Scientist: The target is Bacillus RNA polymerase, possibly a single domain.

Target sequence: MLMIFNSEEDLIIAMKKHDQDALKEVIDQYGKLILYIIHKSLSTPIEKQYVDDCYNDVFTVIWFNIDQFDNVKSGIIAAFYRYHV

Starting minibinder: MSEREEELMLTYEDLNEEGRDIFAAFVALYIRGELSKVAPVEVEEARLSDGYLRLRIRVNGRLHEYRIPAEGKKMEEIEEQVERVIEELA

Colleague: Every structure and binding outcome here is computed rather than measured.

Scientist: The first trial is Arg4His+Ala25Trp. Binder Arg4, in helix 1, has no steady contact, while Ala25, in helix 2, rests against target Ile77. What happens?

Colleague: The pair is predicted to be very harmful, leaving no reliable binding pose. Tryptophan may be too bulky beside Ile77, though its effect isn't isolated.

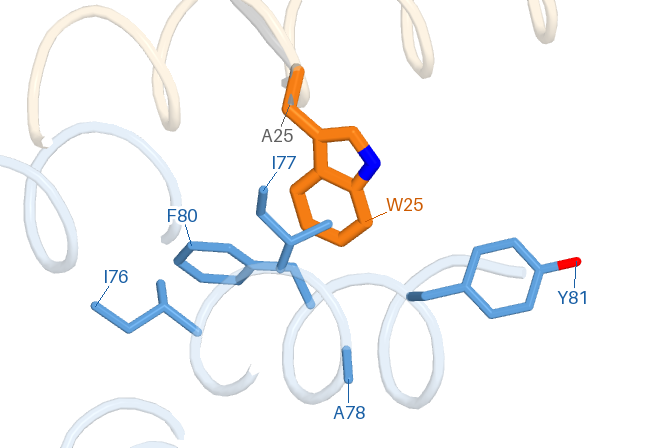
Ala25Trp overlaid on the parent's pose near target Ile77 and Phe80, with the old side chain gray, the new one orange and target residues blue. Each close-up shows one of several predicted models, with close polar atoms joined by dashes; the description keeps to bonds found in a majority of the models.

Scientist: What about Ile22Thr? This helix 2 isoleucine sits among target Tyr30, Leu33, Lys73 and Ile76.

Colleague: Predicted affinity falls, and the binder's placement becomes uncertain. Threonine is probably too small and polar for this largely hydrophobic patch.

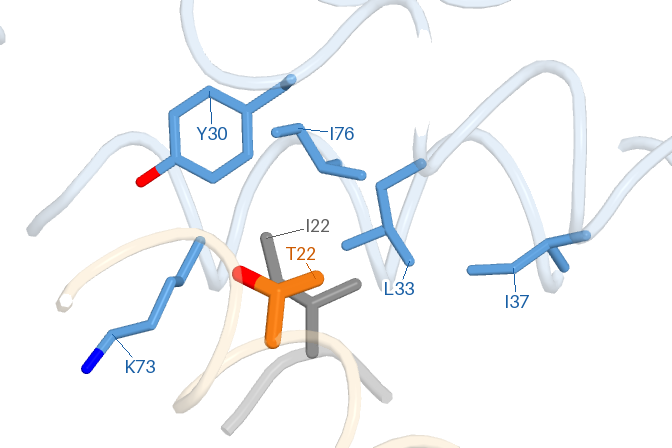
Ile22Thr among target Tyr30, Leu33, Lys73 and Ile76.

Scientist: And Glu7Asp, in helix 1, where glutamate touches target Tyr36 and His39?

Colleague: It is predicted to be harmless but no better, so the parent sequence stays. Aspartate only grazes Tyr36, suggesting that glutamate's contacts contribute little.

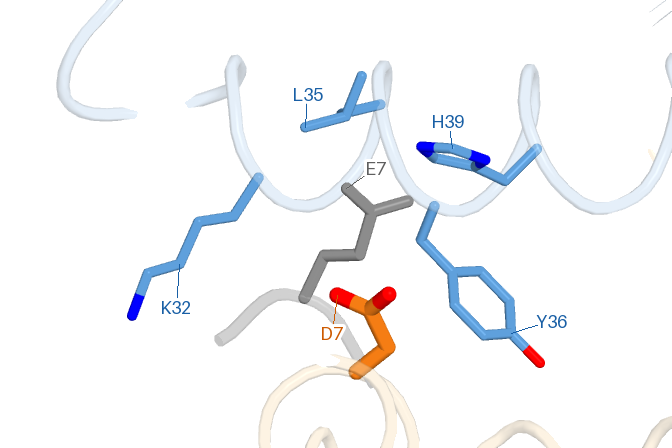
Glu7Asp near target Tyr36 and His39.

Scientist: Glu7Ala+Ile22Asn alters both those sets of contacts. How does it fare?

Colleague: The modelled interaction gets much weaker, with no dependable pose. As with threonine, a polar residue at binder position 22 plausibly suits the patch poorly. Alanine's effect can't be separated here.

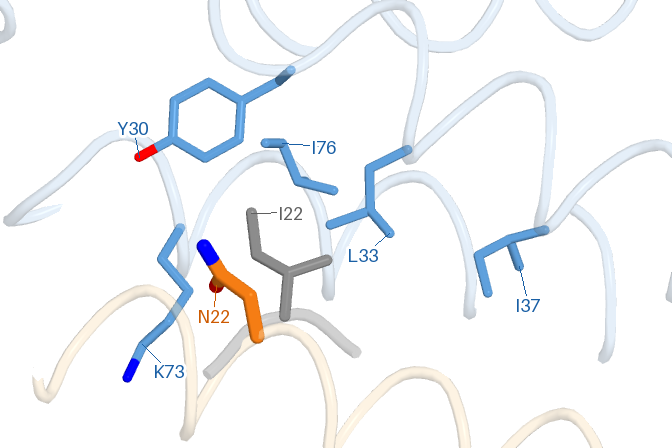
Ile22Asn among target Tyr30, Leu33 and Ile76.

Scientist: Next is Met75Gln+Glu83Gln, in helix 3. Met75 lies against target Tyr36 and makes a backbone hydrogen bond to it; Glu83 has no steady contact.

Colleague: This is predicted to be harmful, and the pose is uncertain. The tyrosine ring may prefer a nonpolar neighbour at binder position 75, though either mutation could be responsible.

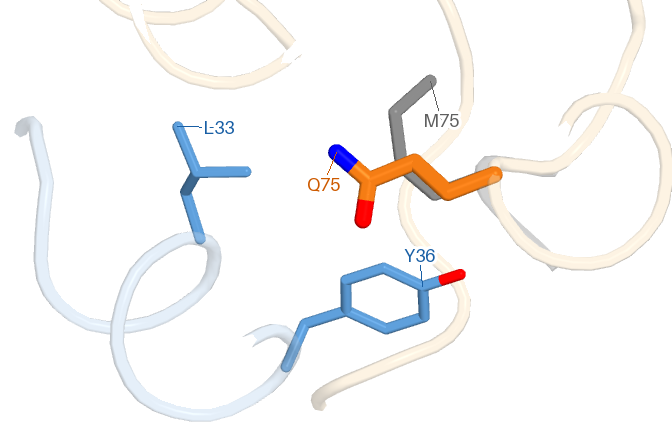
Met75Gln beside target Leu33 and Tyr36.

Scientist: What does Leu10Ile do? That loop leucine touches target Lys32 and Leu33.

Colleague: Predicted affinity is about unchanged, and the parent sequence stays. Isoleucine keeps both contacts, as seems reasonable for a similarly sized hydrophobic residue.

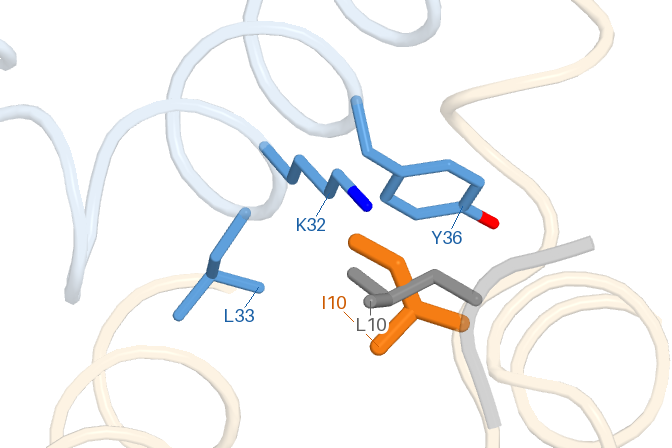
Leu10Ile beside target Lys32 and Leu33.

Scientist: Consider Gly33Arg+Glu79Ser. Binder Gly33, in helix 2, has no steady contact, and Glu79, in helix 3, forms a salt bridge with target Lys40.

Colleague: The modelled interaction gets stronger, and this becomes the parent sequence. Arg33 hydrogen-bonds to target Ser41, including its backbone. Binder Ser79 and Glu76 hydrogen-bond to target Tyr36, and Ile22 reaches target Phe80. Together these gains apparently outweigh the lost salt bridge.

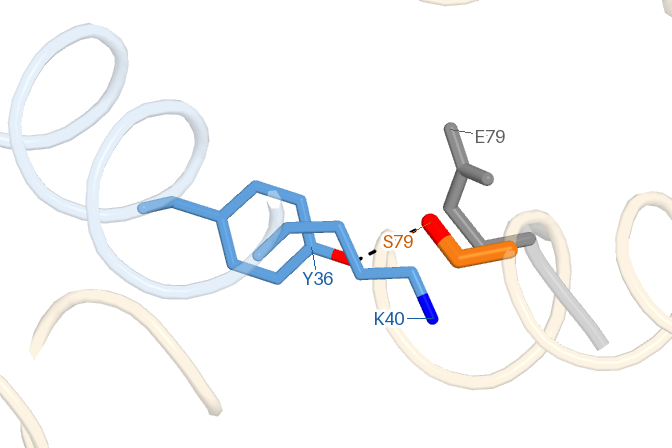
Glu79Ser near target Tyr36 and Lys40.

Scientist: And Glu7Ala alone? In this parent sequence, Glu7 has no steady target contact.

Colleague: Predicted affinity rises sharply, and the mutation is carried forward. Alanine nestles against target Lys32, Leu35 and Tyr36. Binder Leu8 and Glu76 also settle against Tyr36, although Met75 loses its backbone hydrogen bond. A small, uncharged side chain probably lets the helices fit closer. This also points to asparagine as the problem in Glu7Ala+Ile22Asn.

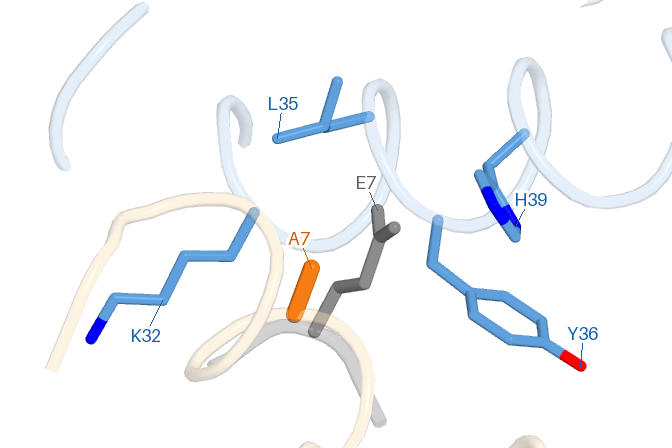
Glu7Ala beside target Lys32, Leu35 and Tyr36.

Scientist: How about Ala25Val+Glu76Pro? Ala25 touches target Ile77, and Glu76, in helix 3, touches and hydrogen-bonds to target Tyr36.

Colleague: The pair is predicted to be very harmful, and no trustworthy pose emerges. Branched valine may crowd Ile77 and is less suited to a helix than alanine. Proline's share can't be told from this trial.

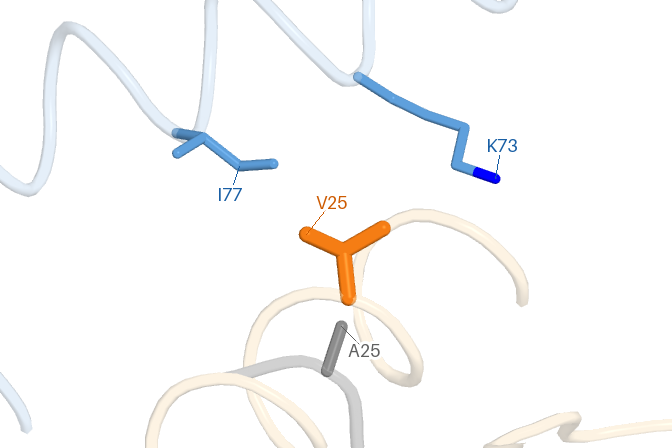
Ala25Val near target Lys73 and Ile77.

Scientist: Gly19Ile+Tyr30Asp+Arg33Leu all lie in helix 2. Binder Gly19 grazes target Tyr30 and Leu33, the binder's own Tyr30 brushes target Lys40, and Arg33 hydrogen-bonds to target Ser41.

Colleague: Predicted affinity falls steeply, with no reliable placement. Leucine cannot make arginine's side-chain hydrogen bonds, and isoleucine may not fit where glycine does, but the effects are entangled.

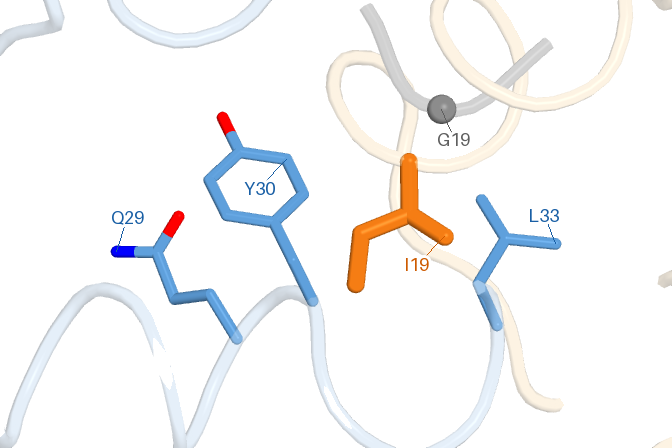
Gly19Ile near target Gln29, Tyr30 and Leu33.

Scientist: What of Ile22Tyr? The isoleucine now touches target Tyr30, Leu33, Lys73, Ile76 and Phe80.

Colleague: The modelled interaction gets far weaker, and the pose is unresolved. The ring is probably too large, so this patch seems to select for size as well as hydrophobicity.

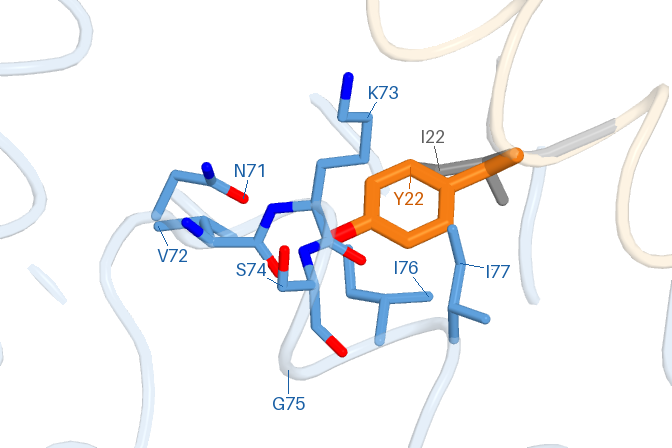
Ile22Tyr overlaid on the parent's pose near target Lys73, Ile76 and Ile77.

Scientist: Next is Arg4Pro+Leu10Pro+Glu18Val. Arg4 now touches target Leu35 and Val51 and forms a salt bridge with Asp52. Leu10 meets target Lys32 and Leu33. Glu18, in helix 2, touches target Tyr30, Lys73 and the like-charged Glu8.

Colleague: This is predicted to be very harmful. Pro4 touches target His39 instead, Pro10 only skims Leu33, and Val18 keeps target Glu8 and Tyr30. Binder Met9 gains target Tyr36, but Glu6 and Ala7 lose target Lys32. The prolines may distort helix 1 and its loop.

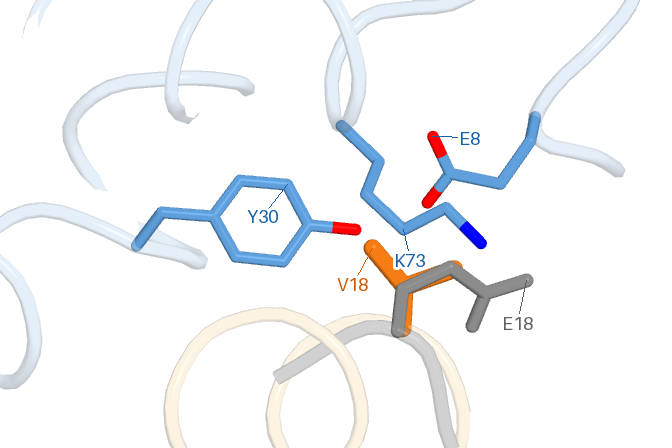
Glu18Val near target Glu8, Tyr30 and Lys73.

Scientist: And Ile22Leu+Leu29Val+Glu76Met? Ile22 fills its hydrophobic patch, Leu29 in helix 2 touches target Tyr81, and Glu76 hydrogen-bonds to target Tyr36.

Colleague: Predicted affinity falls a long way. Leu22 trades target Phe80 for Ile77, Val29 touches target Ile77 and Tyr81, and Met76 makes a backbone hydrogen bond to Tyr36. Helix 1 loses contacts with target Lys32 and gains some with His39. Much of the packing survives, so the contacts don't readily explain so large a drop.

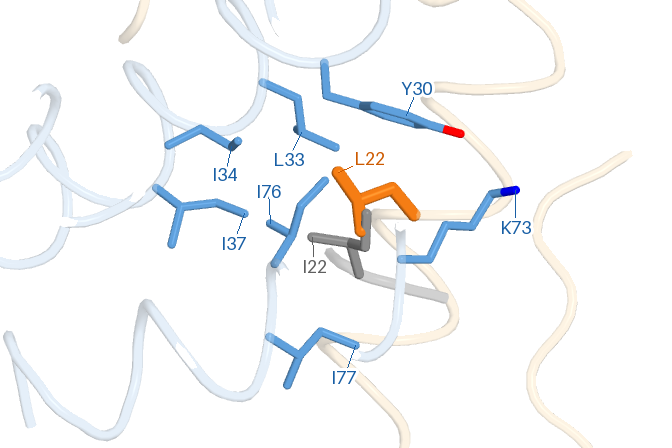
Ile22Leu among target Tyr30, Leu33, Ile76 and Ile77.

Scientist: What about Glu18Arg+Ile22Ala? Glu18 sits near target Glu8, and Ile22 occupies that same patch.

Colleague: The modelled interaction gets much weaker, without a credible pose. Alanine probably leaves the patch underfilled, outweighing any attraction between arginine and Glu8, though arginine could also hurt.

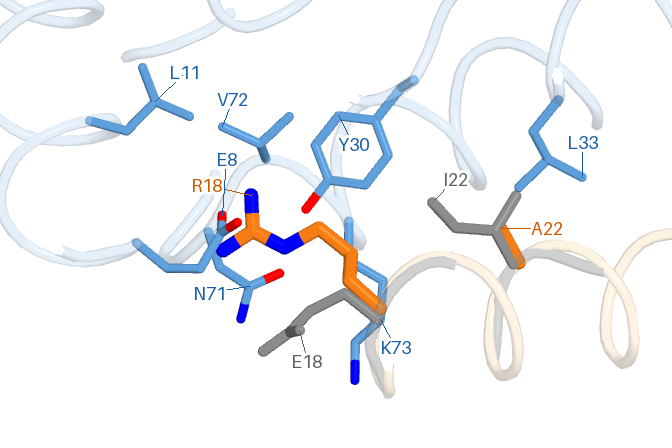
Glu18Arg+Ile22Ala overlaid on the parent's pose near target Glu8, Tyr30, Leu33 and Lys73.

Scientist: Take Ala7Tyr+Arg33Leu. Ala7 sits against target Lys32, Leu35 and Tyr36, and Arg33 hydrogen-bonds to target Ser41.

Colleague: The pair is predicted to be very harmful, leaving the placement uncertain. Tyrosine may overfill alanine's space while leucine forfeits the hydrogen bonds; either could dominate.

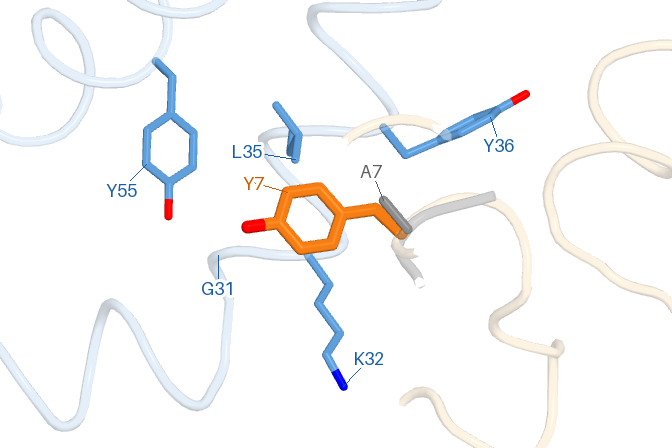
Ala7Tyr overlaid on the parent's pose near target Lys32, Leu35 and Tyr36.

Scientist: How does Glu18Ser+Met75Leu fare? Glu18 touches target Glu8, Tyr30 and Lys73, and Met75 lies against target Tyr36.

Colleague: Predicted affinity rises, giving a new parent sequence. Ser18 keeps target Tyr30 and Lys73, and Leu75 keeps Tyr36. Relief of charge repulsion may contribute, but valine and arginine also remove that negative charge in losing combinations, and leucine may share the credit.

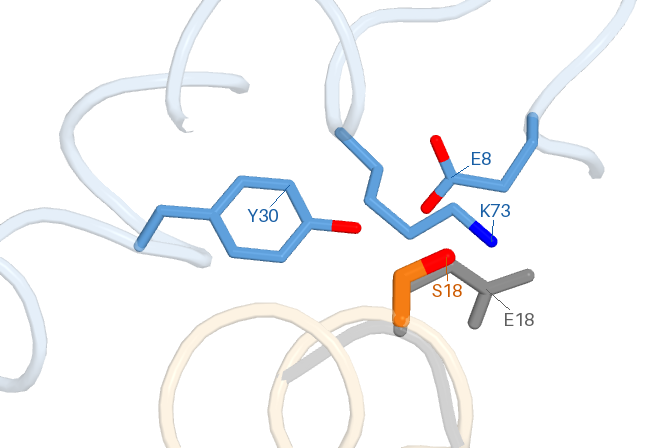
Glu18Ser near target Glu8, Tyr30 and Lys73.

Scientist: And Leu8Glu+Glu76Pro+Gln81Glu? Binder Leu8, in helix 1, and Glu76 both touch target Tyr36, the latter with a hydrogen bond. Binder Gln81, in helix 3, has no steady contact.

Colleague: The combination is predicted to be helpful and is kept. Binder Glu8 and Pro76 both rest on Tyr36, without that hydrogen bond, and Glu81 makes no steady contact. Binder Tyr30 settles against target Lys40, Arg4 shifts toward target His39 and the like-charged Lys48, and Glu6 loses a salt bridge to target Lys32. These mixed changes don't clearly explain the gain. Proline's acceptance here does suggest that valine is the greater liability in Ala25Val+Glu76Pro.

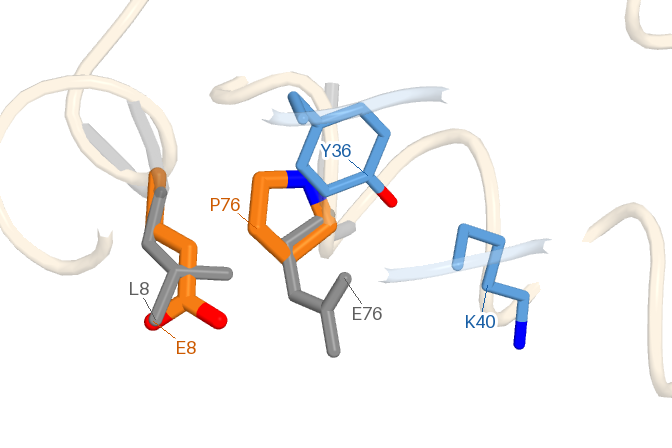
Leu8Glu+Glu76Pro near target Tyr36 and Lys40.

Scientist: Which design is best overall?

Colleague: That one, with predicted binding far stronger than the start's. It carries Glu7Ala+Leu8Glu+Glu18Ser+Gly33Arg+Met75Leu+Glu76Pro+Glu79Ser+Gln81Glu.

Final sequence: MSEREEAEMLTYEDLNESGRDIFAAFVALYIRRELSKVAPVEVEEARLSDGYLRLRIRVNGRLHEYRIPAEGKKLPEISEEVERVIEELA

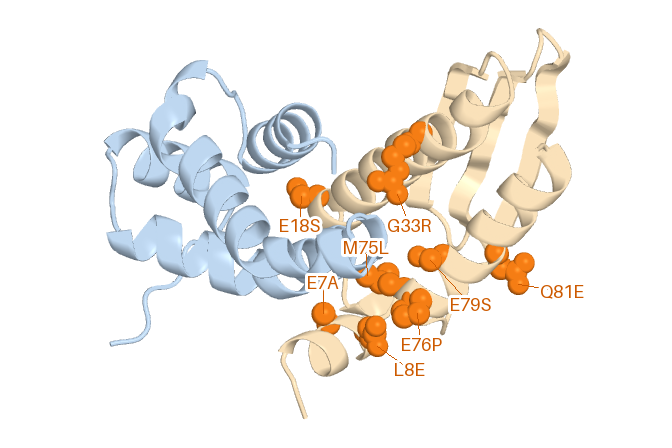
The final complex, with the target pale blue, the binder pale orange and side chains that differ from the start as orange spheres.

Scientist: So what does this target want from a binder?

Colleague: The predictions favor a closely fitted hydrophobic face on helix 2. Binder Ile22 sits among target Tyr30, Leu33, Ile76 and Phe80, while Ala25, Phe26 and Leu29 meet target Ile77, Ile37 and Tyr81, respectively. They also favor surrounding target Tyr36, with small Ala7, nonpolar Leu75 and Pro76, and hydrogen-bonding Ser79. Either leucine or isoleucine suits binder position 10.

Around that core, the favored design pairs binder Arg33 with target Ser41, forms salt bridges from Asp21 and Glu83 to target Lys73 and Lys40, and has a small, neutral residue at position 18. The predictions argue against polar, smaller or aromatic replacements for binder Ile22. Less certainly, because those mutations come in combinations, they disfavor bulk at binder positions 7, 19 and 25, prolines at 4 and 10, and the loss of Arg33.